Client: My target is the bacterial Clp protease adapter ClpS: MAAETLTLPKKKTDTRPKDDVKKQPPYHVILLNDDDHTFDYVIHMMQTLFGYPREKGYQIALEVHTKGRAIVLTTTKEHAELKRDQIHAFGPDPLLPRSKGSMSAVIEPAE

My starting antibody Fv is: VH: EVQLVESGGGLVQPGGSLRLSCAASGFTSDYDIIVWVRQAPGKGLEWVAFIILYGGDTYYADTMKGRFTISRDNSKNTLYLQMNSLRAEDTAVYYCTRSPATVYQALVWGQGTLVTVSS VL: DIQMTQSPSSLSASVGDRVTITCSASSSIKNVYWYQQKPGKSPKPWIYRTSNLESGVPSRFSGSGSGTDFTLTISSLQPEDFATYYCQHYYNGKYTFGQGTKVEIK

How does it sit?

Consultant: All structures and binding changes here are computed predictions, not laboratory measurements. Numbering is sequential along each chain; binder residues are marked heavy or light, and the rest belong to ClpS.

Heavy Tyr31 and heavy Ile52 lie against Phe39 and Tyr58. The heavy CDR3 loop hydrogen-bonds to the Phe39 backbone and reaches His65, while the light chain meets Asp36, Arg98 and the stretch from His65 to Gly68.

Client: Light Arg49 forms a salt bridge with Asp36. Does the light Arg49Tyr variant bind more tightly?

Consultant: No, predicted binding is weaker. Tyrosine hydrogen-bonds to Asp36 and rests against Arg98, which apparently cannot replace the charge pair. The starting design remains the parent sequence, the one each round builds on.

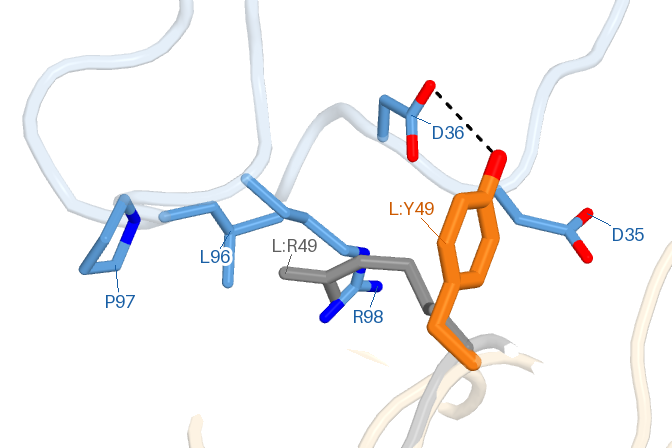
Light Arg49Tyr near Asp36 and Arg98, with the old side chain gray, the new one orange and target residues blue. Throughout, dashed lines are the polar contacts of just the one model drawn; the text goes by what most predictions agree on, which may be fewer bonds.

Client: Heavy Asp57 contacts Tyr58 and Leu62, light Tyr90 bonds to the His65 backbone, and light Gly93 grazes Thr66. With heavy Asp57Arg, light Tyr90Thr and light Gly93Ala, would binding suffer?

Consultant: Yes, it is predicted to suffer greatly. Alanine meets Thr66, but arginine and threonine lose their predecessors' hydrogen bonds. Those losses may matter, though no single change can be blamed.

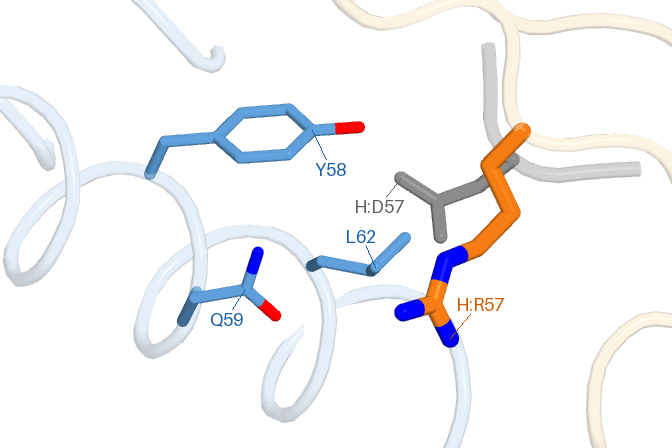
Heavy Asp57Arg beside Tyr58 and Leu62.

Client: Heavy Val103 touches His65, and heavy Tyr104 touches Asn33, Asp35 and His65. Would heavy Val103Leu with heavy Tyr104Ala be preferred?

Consultant: Yes, it binds better in the model and becomes the parent sequence. Leucine reaches Phe39 as well as His65, alanine retains Asp35, and light Glu54 gains a salt bridge with Arg98. Redistributing the loop's bulk may let both chains settle better.

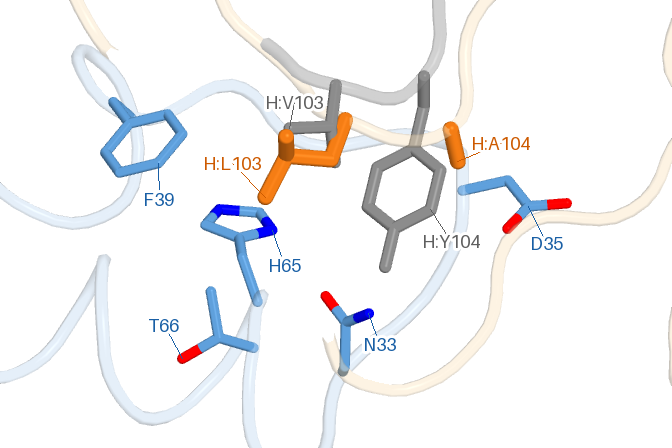
Heavy Val103Leu and heavy Tyr104Ala among Asn33, Asp35, Phe39 and His65.

Client: Heavy Tyr54 contacts the target's Arg54, Glu55 and Tyr58; light Tyr48 contacts Arg98, and light Tyr90 His65. What do heavy Tyr54Leu, light Tyr48Asp and light Tyr90Leu do together?

Consultant: They severely impair predicted binding. No reliable pose emerges, so I can only suspect that removing these rings and their hydrogen bonds strips away too much support.

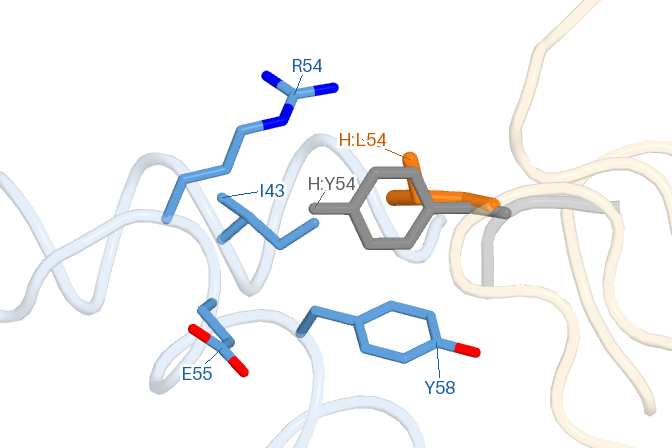
Heavy Tyr54Leu with the target's Arg54, Glu55 and Tyr58.

Client: Heavy Thr102 only brushes Asp35, His37, Thr38, Phe39 and His65. Does heavy Thr102Gly bind more tightly?

Consultant: Yes, tighter binding is predicted, and the change is kept. Glycine itself makes little contact, but heavy Ala101 now presses against Phe39, heavy Leu103 switches to Leu96, and light Tyr90 gains a hydrogen bond to His65. Losing the side chain probably lets its neighbours fit better.

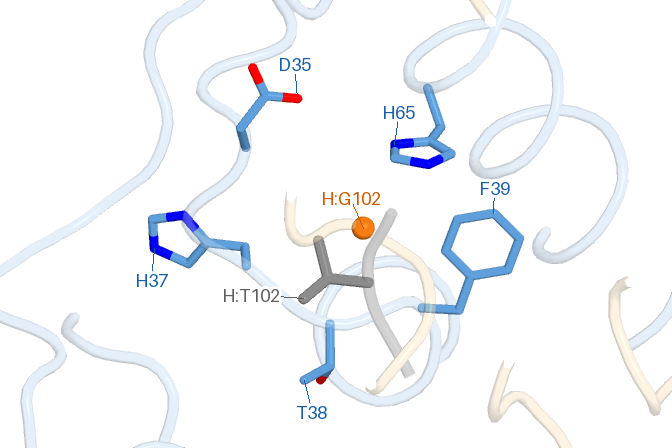
Heavy Thr102Gly near His37, Phe39 and His65.

Client: Heavy Ala101 touches Phe39 and bonds to its backbone. Would heavy Ala101Gly hurt binding?

Consultant: No, it is expected to hold steady, and the parent sequence stays. The backbone bond survives, suggesting that the methyl group is dispensable.

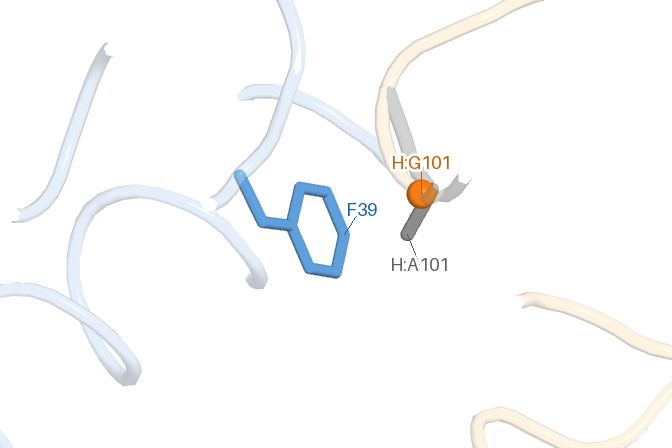
Heavy Ala101Gly beside Phe39.

Client: Heavy Ser29 bonds to Asp40, heavy Gly102 skims the surface, and heavy Leu103 touches Thr38 and Leu96. Would heavy Ser29Ala, heavy Gly102Tyr and heavy Leu103Ile be preferred?

Consultant: No, the parent sequence is predicted to bind far better. Alanine loses Asp40, tyrosine lies against Asp35, His37 and Thr38, and isoleucine moves to His65. The ring may crowd the loop, but its effect is not isolated.

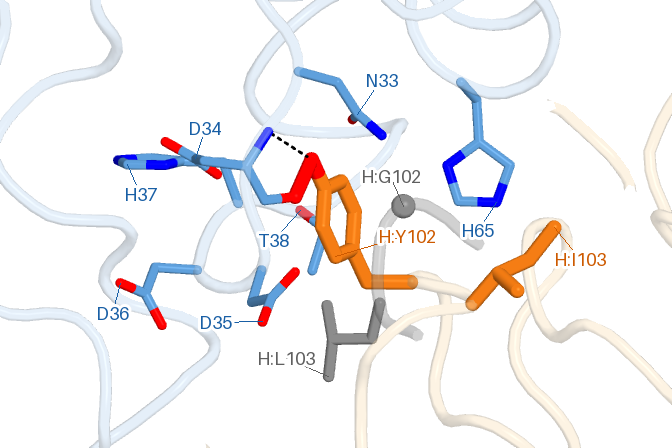
Heavy Gly102Tyr and heavy Leu103Ile near Asp35, His37, Thr38 and His65.

Client: Light Gly93 sits just within reach of His65 and Thr66. What does light Gly93His do?

Consultant: It sharply impairs modelled binding. Histidine meets Thr66, the pose shifts, and heavy CDR2 loses contacts with Phe39 and Tyr58. There seems to be little room for a side chain here.

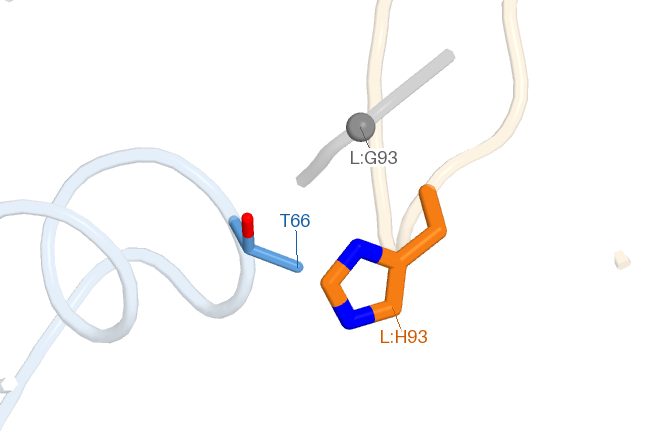
Light Gly93His beside Thr66.

Client: Heavy Tyr59 covers Leu62 and Thr66, and light Tyr48 lies against Arg98. Does heavy Tyr59Gly with light Tyr48Asn bind more tightly?

Consultant: No, computed binding is much weaker. Neither replacement keeps a steady contact, and light Glu54 loses its salt bridge with Arg98. Either ring, or both, may supply important packing.

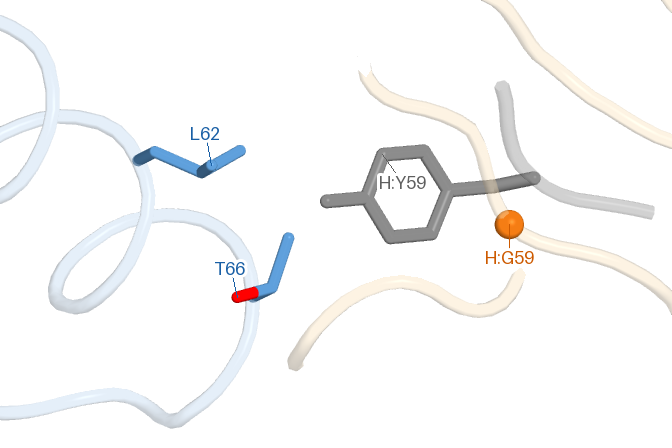
Heavy Tyr59Gly with Leu62 and Thr66.

Client: Heavy Gly55 grazes Tyr58. Would binding suffer with heavy Gly55Ser plus light Tyr48Ser, which replaces the ring against Arg98?

Consultant: Yes, badly, according to the prediction. Heavy Ser55 hydrogen-bonds to Tyr58, but light Ser48 loses Arg98 and the pose shifts. The added bond apparently cannot offset that disruption.

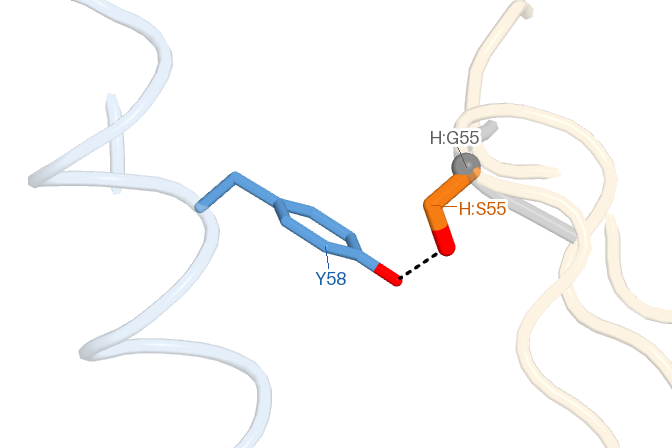
Heavy Gly55Ser beside Tyr58.

Client: Heavy Ile52 touches Phe39 and Tyr58. Would heavy Ile52Val be preferred?

Consultant: No, neither is predicted to bind better, so the parent sequence stands. The shorter valine keeps Tyr58 and loses Phe39, suggesting that isoleucine's contact with Phe39 adds little.

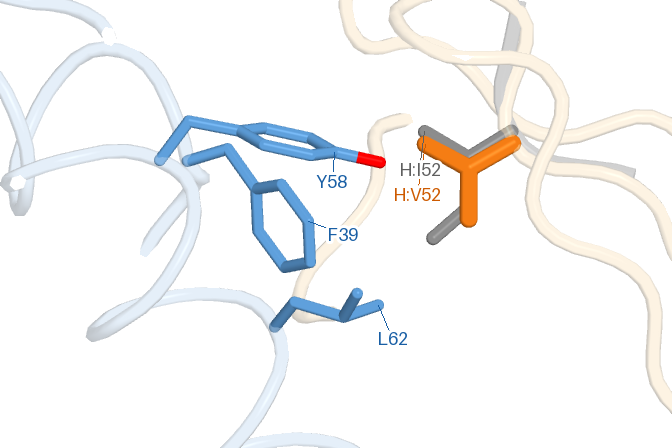
Heavy Ile52Val near Phe39, Tyr58 and Leu62.

Client: Take that same isoleucine, heavy Ala101 against Phe39, and heavy Ala106, which has no steady contact. What do heavy Ile52Tyr, heavy Ala101Gly and heavy Ala106Leu do?

Consultant: They enhance predicted binding, and all enter the parent sequence. Tyrosine spans Phe39, Leu62, His65 and Thr66 and hydrogen-bonds to His65. Glycine keeps the backbone bond, while leucine finds no lasting contact. A ring with a polar tip suits this mixed surface and plausibly explains the gain, though this round cannot separate the changes.

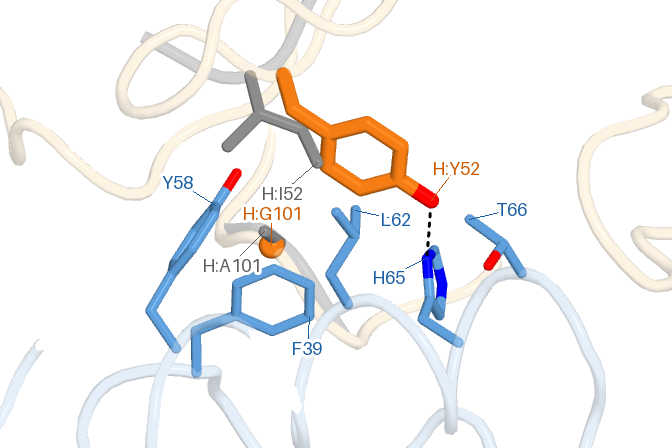
Heavy Ile52Tyr and heavy Ala101Gly among Phe39, Leu62, His65 and Thr66.

Client: Besides those heavy Tyr52 contacts, heavy Tyr54 meets Glu55 and Tyr58, and heavy Gly101 bonds to Phe39. Do heavy Tyr52Met, heavy Tyr54Leu and heavy Gly101Glu tighten binding?

Consultant: No, modelled binding is weaker. The tyrosines' hydrogen bonds to His65 and Glu55 disappear. Glutamate adds contacts but brings its negative charge close to Asp40. Any of these could contribute.

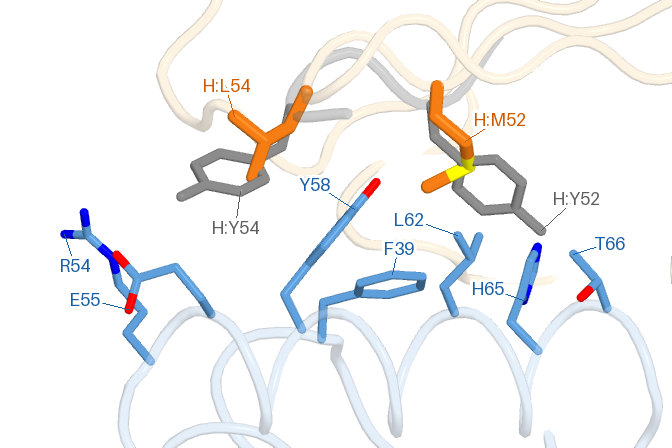
Heavy Tyr52Met and heavy Tyr54Leu near Phe39, Glu55, Tyr58 and His65.

Client: Heavy Leu103 touches Leu96, and both its backbone and light Tyr90 bond to His65. Would heavy Leu103His with light Tyr90Asn hurt binding?

Consultant: Yes, a large loss is predicted. Histidine retains Leu96 but loses the backbone bond, and asparagine scarcely reaches His65. A looser hold on His65 is the likely cause.

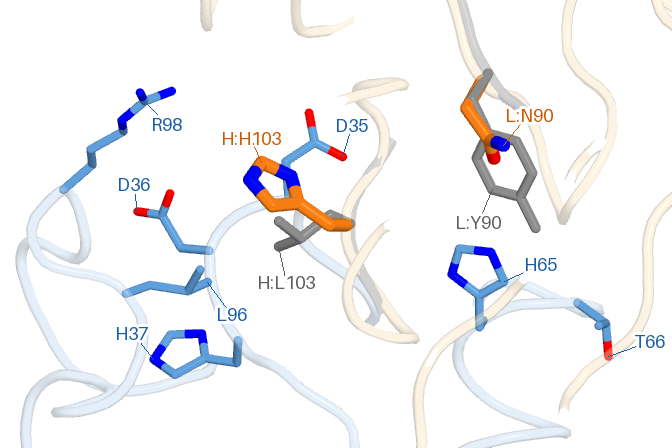
Heavy Leu103His and light Tyr90Asn with His65 and Leu96.

Client: Heavy Gly102 makes only glancing contacts around His37 and Phe39. Would heavy Gly102Glu be preferred?

Consultant: No, the parent sequence binds far better in the model. Glutamate reaches His37, Phe39 and Val42, and heavy Leu103 loses its bond to His65. Pushing a charge into this partly hydrophobic space is probably costly.

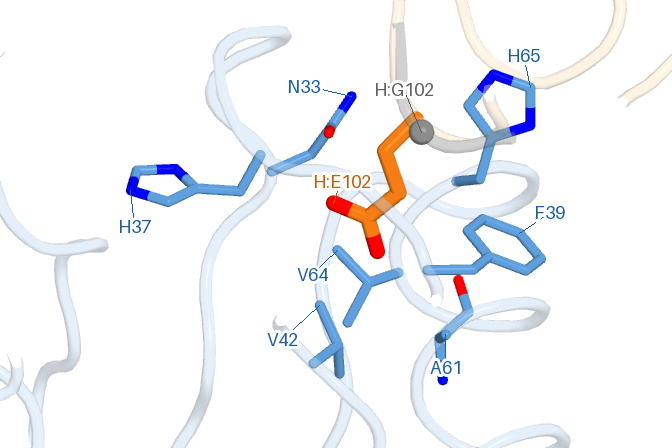
Heavy Gly102Glu among His37, Phe39 and Val42.

Client: Heavy Gln105 hydrogen-bonds to Arg98. What does heavy Gln105Tyr do alongside heavy Gly102Ser, at that lightly touching glycine?

Consultant: The pair greatly impairs predicted binding. Serine bonds to the His37 backbone, but the loop's backbone bonds to Phe39 and His65 go, and tyrosine hardly meets Arg98. Even a small side chain may displace the loop, though either change could be responsible.

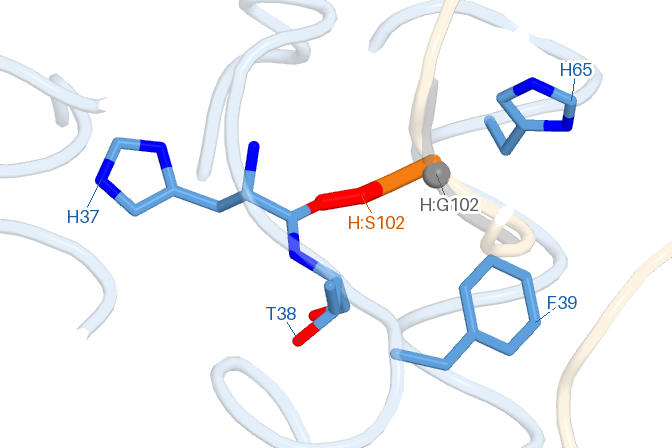
Heavy Gly102Ser near His37, Thr38 and Phe39.

Client: Heavy Gly101 bonds to Phe39, with heavy Gly102 skimming the surface beside it. Would binding suffer on restoring the originals through heavy Gly101Ala and heavy Gly102Thr?

Consultant: Yes, it is expected to suffer. Alanine touches Phe39 and threonine bonds to the His37 backbone, but the loop again loses its backbone bonds to Phe39 and His65. The earlier single changes point to threonine as the likelier cause.

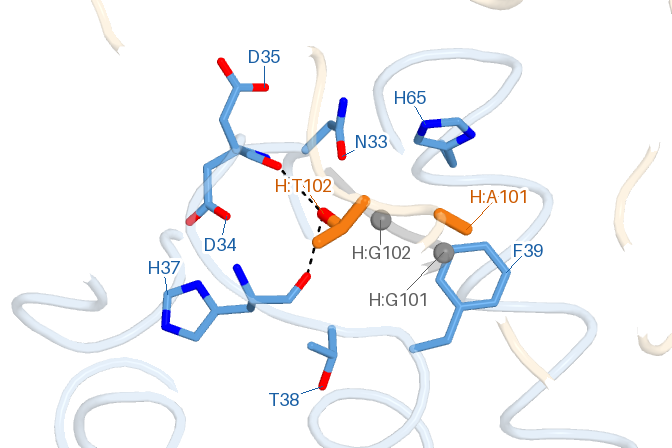
Heavy Gly101Ala and heavy Gly102Thr near His37, Phe39 and His65.

Client: Which design is best overall?

Consultant: The one carrying Ile52Tyr, Ala101Gly, Thr102Gly, Val103Leu, Tyr104Ala and Ala106Leu, all in the heavy chain. It is predicted to bind far better than the start, with a confidently modelled interface: VH: EVQLVESGGGLVQPGGSLRLSCAASGFTSDYDIIVWVRQAPGKGLEWVAFIYLYGGDTYYADTMKGRFTISRDNSKNTLYLQMNSLRAEDTAVYYCTRSPGGLAQLLVWGQGTLVTVSS VL: DIQMTQSPSSLSASVGDRVTITCSASSSIKNVYWYQQKPGKSPKPWIYRTSNLESGVPSRFSGSGSGTDFTLTISSLQPEDFATYYCQHYYNGKYTFGQGTKVEIK

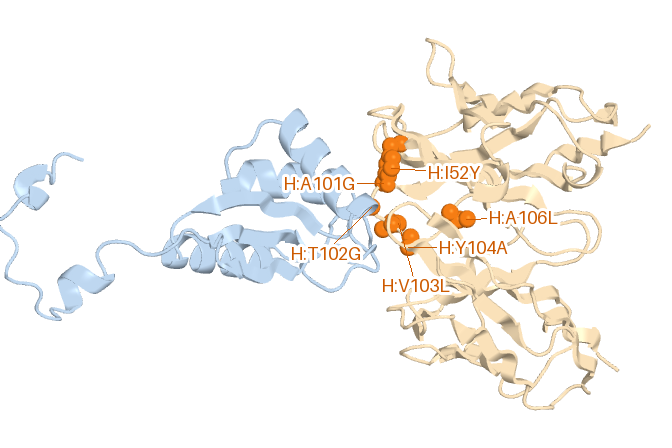
The final complex, with ClpS pale blue, the binder pale orange and side chains that differ from the start as orange spheres.

Client: What does this target want from a binder?

Consultant: The predictions favor tyrosines around Phe39, Tyr58, His65 and Thr66. Heavy Tyr31 and heavy Tyr59 provide packing, while heavy Tyr52, heavy Tyr54 and light Tyr90 also hydrogen-bond. Heavy CDR3 does best with glycine at heavy 102, a small residue at heavy 101, and leucine and alanine together at heavy 103 and 104, its backbone bonding to Phe39 and His65. For the charged patches, they favor light Arg49 opposite Asp36, and light Tyr48 and light Glu54 around Arg98.

They argue against side chains at heavy 102 or light 93, even ones that add contacts. Less certainly, because those changes come in groups, they also argue against placing negative charge beside Asp40 or trading the interface tyrosines for smaller residues.